Side-chain replacements in a minibinder against a blue-light sensor

The target was the "sensors of blue-light using FAD" protein of Rubellimicrobium thermophilum, or possibly one domain of it.

Target sequence: MMRLMRLIYSSWRLDDGEGGIEAILHASRRNNERDGLTGALLVGERHFLQVLEGSRTALGACMTRIMRDPRHEAIELISAGEVPARLFADWSMLRIDGEAIGRCMPEPCLLSGGFRPPEMPQAAIEELCRRIAAWGGGDSSI

Starting binder sequence: MTPKEAARRFVEFLREEGVTDEEIRRLLEKAYKTLFRVFFYLFIDEDDDVTLEEFEEEARRFFEELIEAD

The two are predicted to dock like this:
Amino acid sequence: MMRLMRLIYSSWRLDDGEGGIEAILHASRRNNERDGLTGALLVGERHFLQVLEGSRTALGACMTRIMRDPRHEAIELISAGEVPARLFADWSMLRIDGEAIGRCMPEPCLLSGGFRPPEMPQAAIEELCRRIAAWGGGDSSI
Amino acid sequence: MTPKEAARRFVEFLREEGVTDEEIRRLLEKAYKTLFRVFFYLFIDEDDDVTLEEFEEEARRFFEELIEAD
């Protein structure tokens, strides 16, 4: 039986500027469209947080490619599990930048250091993702 | 499924994805905990009689034997 999964991981942002971010987005969008994945890339000052949704097999293959890629550093799995619905169904990869991240951050995390995924509780990261989906990319009605 | 069976399926998955034994060695050095956790949480169901700790132990042992054999 096919199950819908959501996987969230963080990585260190390498100093590649906008060119590096665009390369990540381009590859992610191409691969995700091919494999039926959806998701979002949260672009912080020093970290990326990536959300991916899709089948077990597609996510496993995707993560294997990501872990083999030398451009991704310090990859840390935040969560992975079955979910009833996609948060980012309309996007192969939605880009979210720091201003939107700040607007959607749970208040305790803002007060204690801001967007630092390795130091944030998993529940806070999951809430951040839900808020982002509802706010900037969550215009699911037309 | 047993922890040993889970470890075997994990290796088979990696090989089906085109990961060579040499690349597996590099991944073990670079990011082995992430590698094991991703597979465990994506593919091993709560109905399986396998814990994360059991899976990690068997998978690590399997890979150590693989590294030694070459």

All structures and binding outcomes described here were predicted by computation, and none was measured.

1. The first variant combined V19A, A31Y and L35M. In the starting binder, V19 lay against target R68 and L35 against target M67, while A31, in a loop, made no lasting contact. The variant was predicted to bind better and became the running best. Y31 reached across target M67, A74 and I75 and hydrogen-bonded to the A74 backbone, M35 stayed on M67, and A19 only grazed R68. The added aromatic surface was a plausible cause, though no replacement was isolated.

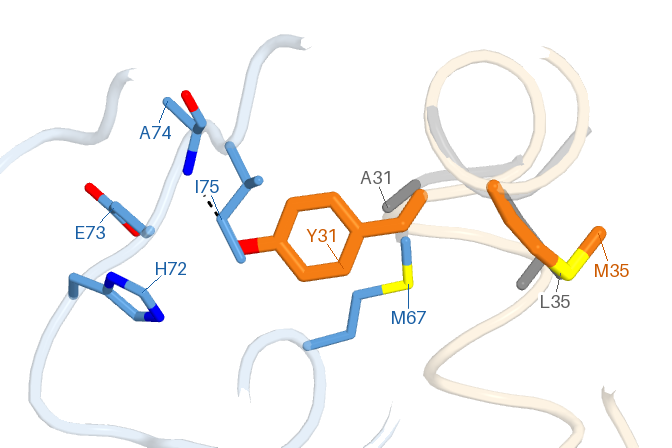
A31Y and L35M beside target M67 and H72 to I75, with old side chains gray, new ones orange and target residues blue. Throughout, dashed lines are the polar contacts of just the one model drawn; the discussion ignores those that don't recur across predictions.

2. F13M replaced a ring in the binder's first helix that covered target T57, G60, A61 and T64. Predicted binding was about the same, and the running best stood. Methionine retained T57 and G60, suggesting that a flexible nonpolar chain could substitute for the ring.

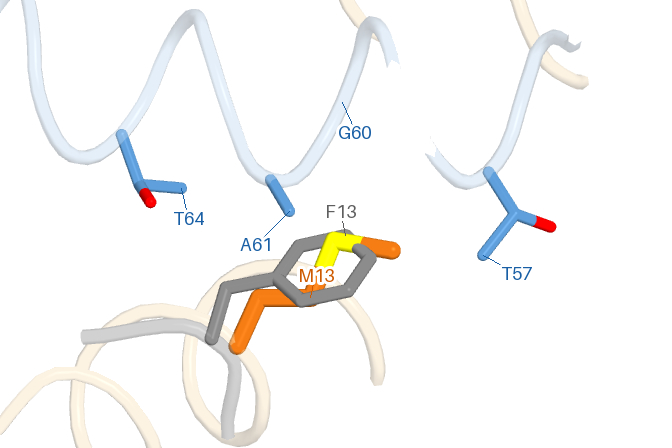
F13M with target T57, G60, A61 and T64.

3. R9V removed a first-helix arginine that only brushed target T57. The replacement was expected neither to help nor to hurt and was not kept. Valine made no persistent contact, but there had apparently been little to lose.

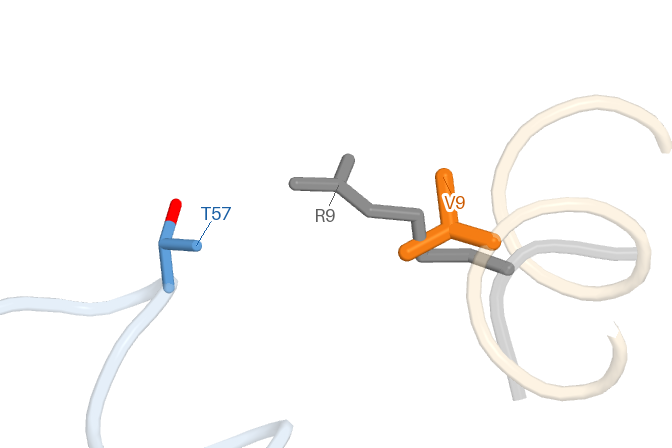
R9V beside target T57.

4. V38A, Y41F and L42Q altered the binder's third helix, where V38 touched target M63 and L77, Y41 touched L77 and A80, and L42 sat against M5, L7 and L59. Together they were predicted to impair binding severely. No reliable bound arrangement emerged. Shrinking one nonpolar side chain and making another polar may have undermined the hydrophobic interface.

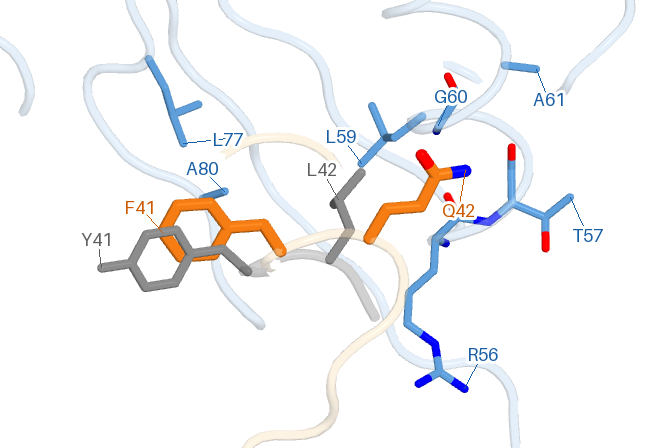
L42Q and Y41F, overlaid on the earlier design's pose, with target R56, T57, L59 to A61, L77 and A80.

5. L27R and Y31G changed the second-helix leucine resting on target R68 and the tyrosine spanning target M67, A74 and I75. This pair was expected to hurt, and it was discarded. R27 still touched R68 but brought like charges together, while G31 offered no contact. Either repulsion or the missing ring could have been responsible.

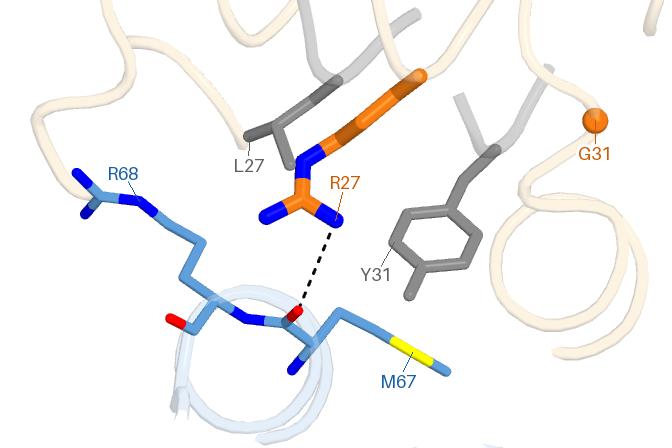
Y31G and L27R near target M67 and R68, with the old binder overlaid on the new pose.

6. F13M returned, now with E17Q. Binder F13 covered target T57, G60, A61 and T64, while E17 formed a salt bridge with target R65 and hydrogen-bonded through its backbone to R68. The variant was predicted to bind better and became the running best. M13 lay on G60, A61 and T64, and Q17 exchanged the salt bridge for hydrogen bonds to T64 and R68. Since F13M alone had been neutral, the gain probably came from glutamine, whose amide can both donate and accept hydrogen bonds.

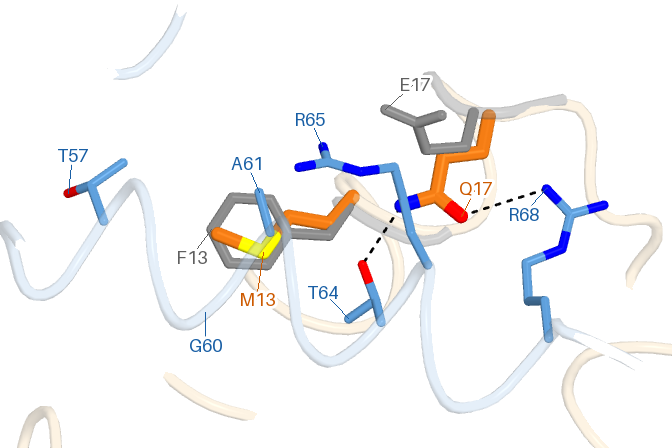
E17Q and F13M with target T57, G60, A61, T64, R65 and R68.

7. L14F and E64I replaced a first-helix leucine touching target T64 and R68 and a fourth-helix glutamate away from the interface. The pair was predicted to improve binding, and both were carried forward. F14 met the same target residues and binder I64 met none, while binder Q17 gained a hydrogen bond to the target R65 backbone and lost one to R68. The larger ring may have fitted better, but an indirect effect of I64 could not be excluded.

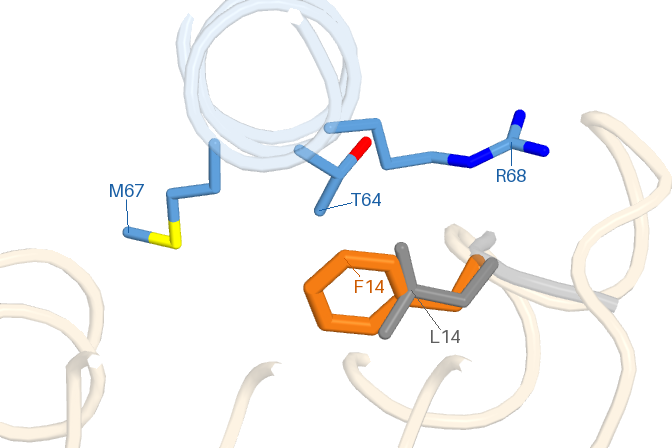
L14F with target T64, M67 and R68.

8. R9E and Y31A replaced an arginine now hydrogen-bonded to target T57 and the tyrosine on target M67, A74 and I75. The result was predicted to bind far worse. Neither new residue engaged the target. Given the earlier tolerance of R9V, loss of the tyrosine seemed the likelier cause, although the charge reversal may have contributed.

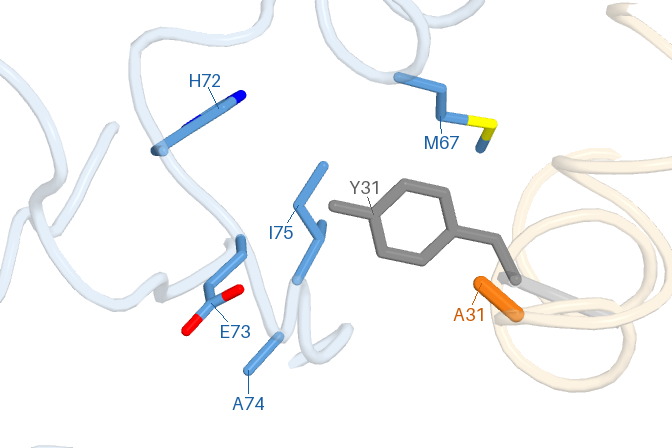
Y31A beside target M67 and H72 to I75.

9. F14H, Q17T and R61E came next. Binder F14 touched target T64 and R68, Q17 hydrogen-bonded along target A61, T64, R65 and R68, and binder R61 had no regular partner. These replacements were expected to hurt and were dropped. H14 kept only T64, T17 bonded to T64 and R68 but not the target backbone, and E61 stayed clear. Binder E23 also lost its salt bridge to R68, so a looser hold around that arginine may have mattered.

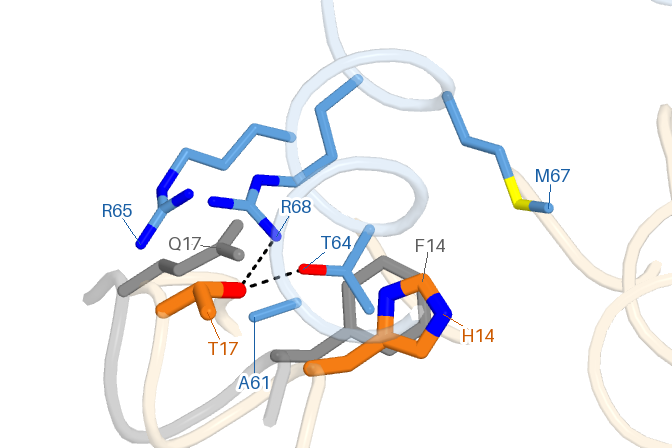
Q17T and F14H with target A61, T64, R65, M67 and R68.

10. E23K, R37D and V38L affected the binder's salt bridge to target R68, its hydrogen bond to the target L77 backbone, and a valine nestled among target M63, M67 and L77. A large impairment of binding was predicted. K23 disengaged, D37 scarcely reached L77, and L38 retained only M63. Lost polar links and a poorer fit of the longer leucine were both plausible explanations.

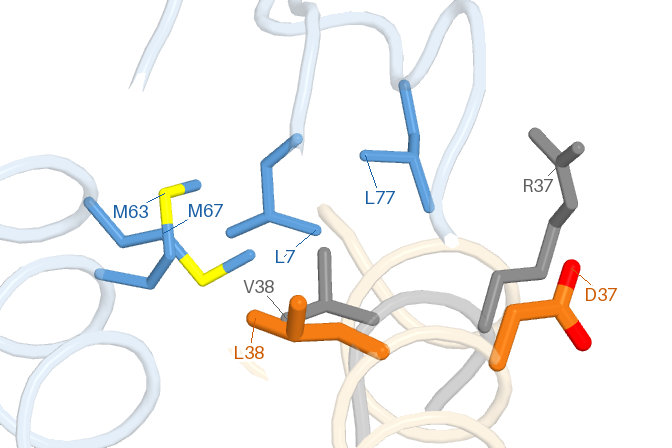
V38L and R37D with target L7, M63, M67 and L77.

11. Y41N replaced a third-helix tyrosine lying against target A80. Binding was predicted to remain much as before, and the running best kept its tyrosine. Asparagine also reached A80, so this contact apparently did not require a ring.

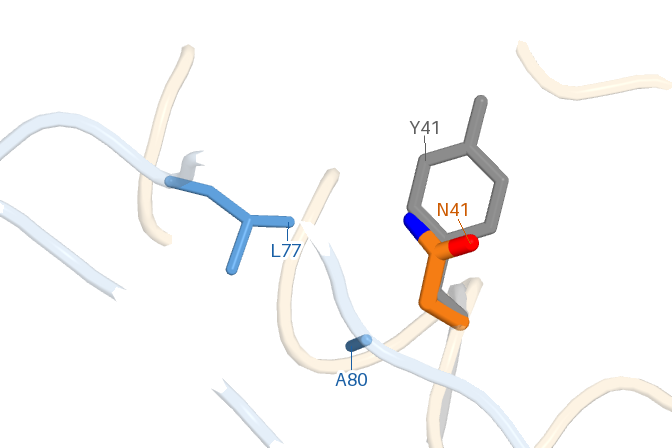
Y41N with target L77 and A80.

12. A19V, L27Q and L42K changed the binder's alanine and leucine on target R68 and its leucine on target M5, L7 and L59. This variant was predicted to bind much worse. Its placement on the target was too uncertain to assign contacts. Valine 19 had been accommodated in the starting binder, so suspicion fell on the other replacements, especially a charged lysine facing a hydrophobic patch.

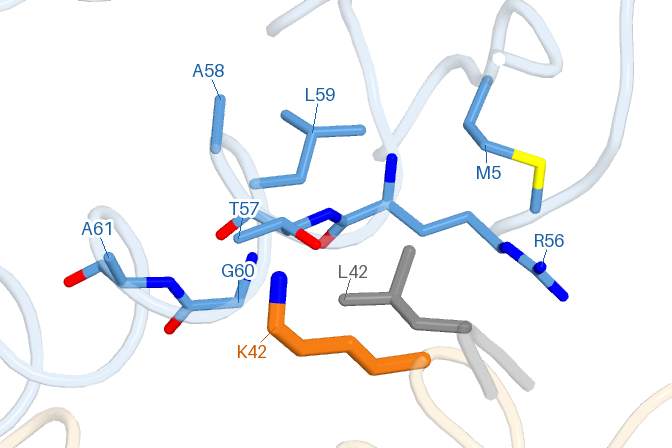
L42K, overlaid on the earlier design's pose, with target M5 and R56 to A61.

13. F14K, Y41E and F43K replaced rings that touched, respectively, target T64 and R68, target A80, and target R56, T57 and G60. They were expected to hurt greatly. The prediction gave no dependable complex. Besides removing aromatic surface, the lysines would have approached target arginines, probably unfavorably.

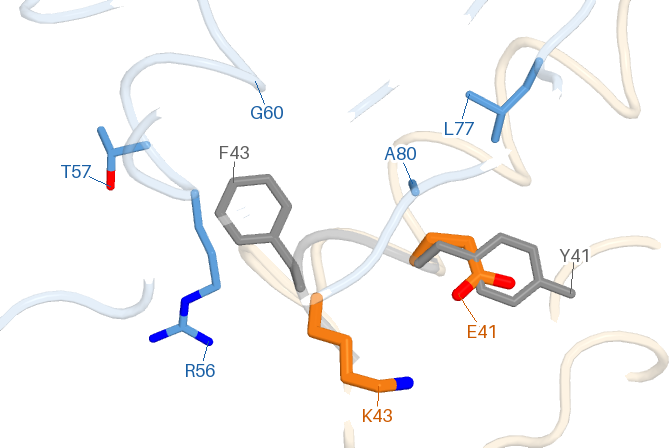
Y41E and F43K with target R56, T57, G60, L77 and A80.

14. A19D and L42Y replaced the alanine beside target R68 and the leucine against target M5, L7 and L59. Binding was predicted to be far worse. D19 gained a salt bridge to R68, but Y42 left the leucine's patch for target R56, T57 and G60. The tyrosine was perhaps too bulky for that patch, and the new polar contacts did not appear to compensate.

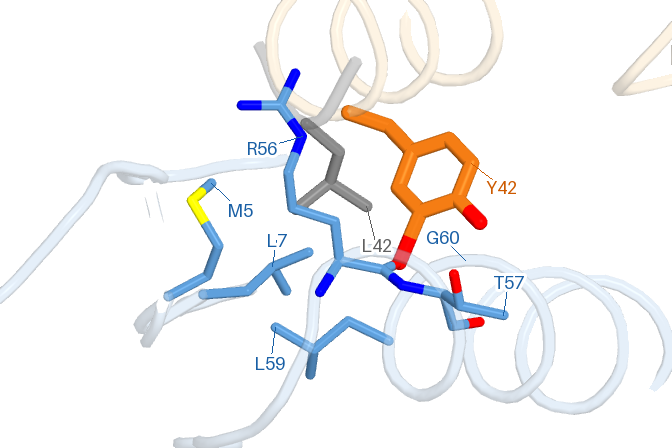
L42Y with target M5, L7, R56, T57, L59 and G60.

15. Y31R and L42A altered the binder's tyrosine on target M67, A74 and I75 and its leucine on target M5, L7 and L59. The combination was predicted to impair binding markedly. R31 touched only I75, and A42 made just a backbone hydrogen bond to target R56. Both sites had lost nonpolar contact, which probably explained the decline.

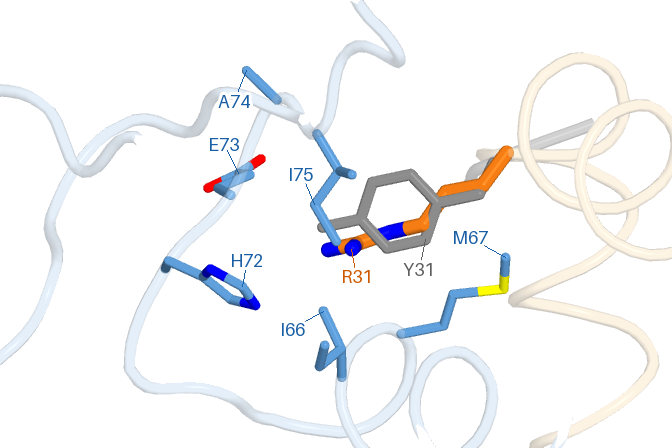
Y31R with target I66, M67 and H72 to I75.

16. F10Y added a hydroxyl to a first-helix ring resting on target T64. This single replacement was predicted to improve binding and entered the running best. Y10 only skimmed target T64 and M67, while binder M13 shifted from target T57 to T64. These contacts did not explain the gain.

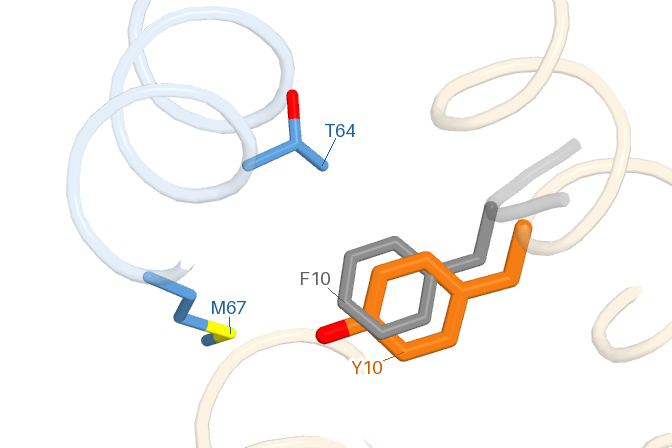
F10Y with target T64 and M67.

17. L42A and D45G removed the leucine on target M5, L7 and L59 and a loop aspartate salt-bridged to target R3 and R56. The variant was expected to bind far worse. A42 only grazed target R56 and G60, G45 lost both bridges, and binder F43 came away from R56 and T57. This end of the interface seemed to have lost both hydrophobic and electrostatic support.

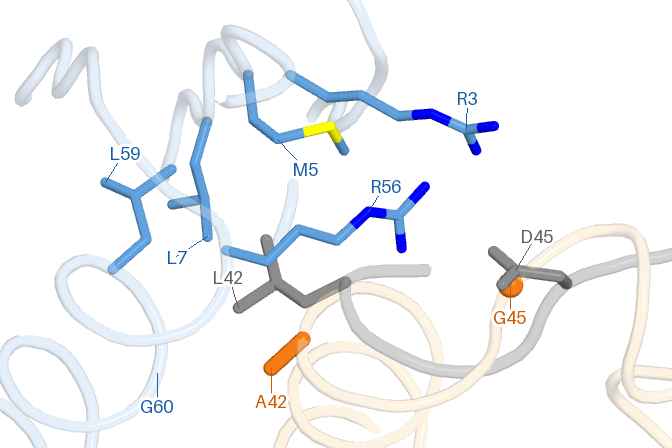
L42A and D45G with target R3, M5, L7, R56, L59 and G60.

18. V38A and D45S shortened the valine among target M63, M67 and L77 and neutralized the aspartate paired with target R3 and R56. They were predicted to impair binding and were not kept. A38 hardly reached target L7 and L77, and S45 had no stable partner. An underfilled hydrophobic site, the missing charge, or both could account for the result.

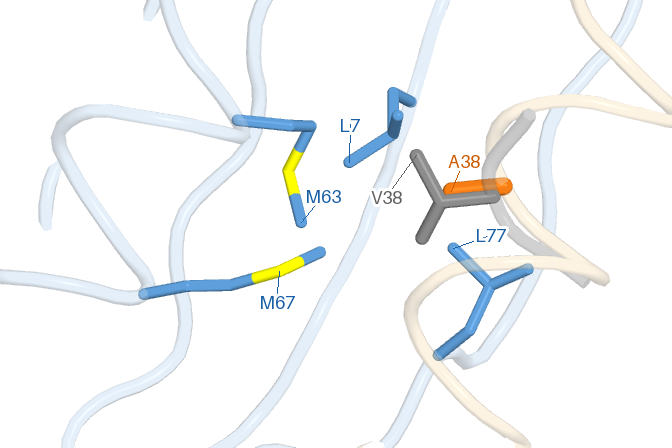
V38A with target L7, M63, M67 and L77.

19. F14L and Q17E restored starting residues in place of the ring on target T64 and the amide hydrogen-bonded to T64 and the target A61 backbone. The reversion was expected to hurt. L14 still touched T64, while E17 regained its salt bridge to target R65 but lost the bonds to T64 and A61. As in variant 6, glutamine appeared to suit this site better, though F14L may have shared the cost.

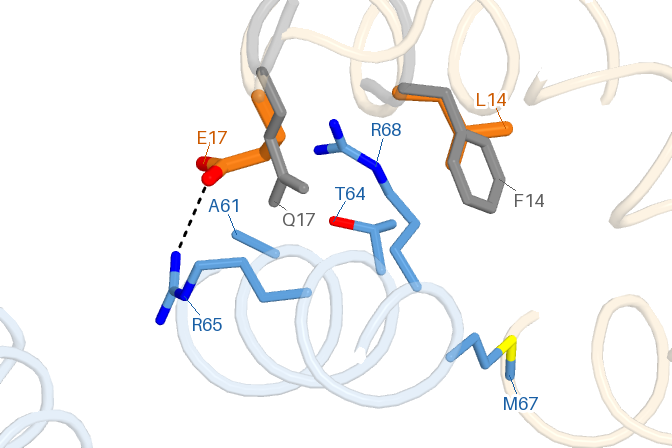
Q17E and F14L with target A61, T64, R65, M67 and R68.

The overall best was variant 16, which carried F10Y, F13M, L14F, E17Q, V19A, A31Y, L35M and E64I. It had a confidently modelled interface and was predicted to bind far better than the starting design.

Final binder sequence: MTPKEAARRYVEMFREQGATDEEIRRLLEKYYKTMFRVFFYLFIDEDDDVTLEEFEEEARRFFIELIEAD

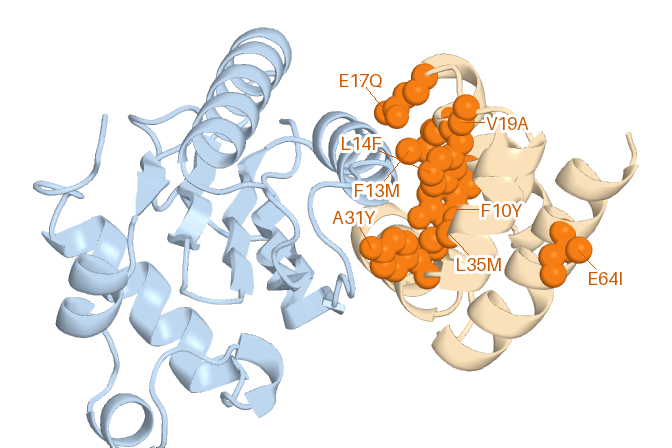
The whole final complex, with the target pale blue, the binder pale orange and side chains that differ from the start as orange spheres.

The predictions favored a hydrophobic center made of binder L42 against target M5, L7 and L59, V38 against M63, M67 and L77, M35 against M67, and F43 over R56, T57 and G60. Every variant that altered L42 was predicted to bind far worse, whether the substitute was small, polar, charged or aromatic. Variants that shrank or enlarged V38, or removed Y31 from target M67, A74 and I75, also fared worse. These replacements always had companions, so the evidence lay in their consistency.

Along the target helix bearing T64, the predictions favored binder Y10, F14 and a hydrogen-bonding glutamine at position 17. At the margins they favored retaining acids opposite target arginines, with E23 facing R68 and D45 facing R3 and R56. Binder positions 9, 13 and 41 tolerated the single replacements tried. The changes to avoid, by these predictions, were placing positive charge near target arginines, removing the tyrosine at position 31, and giving up close nonpolar fit for polar contacts.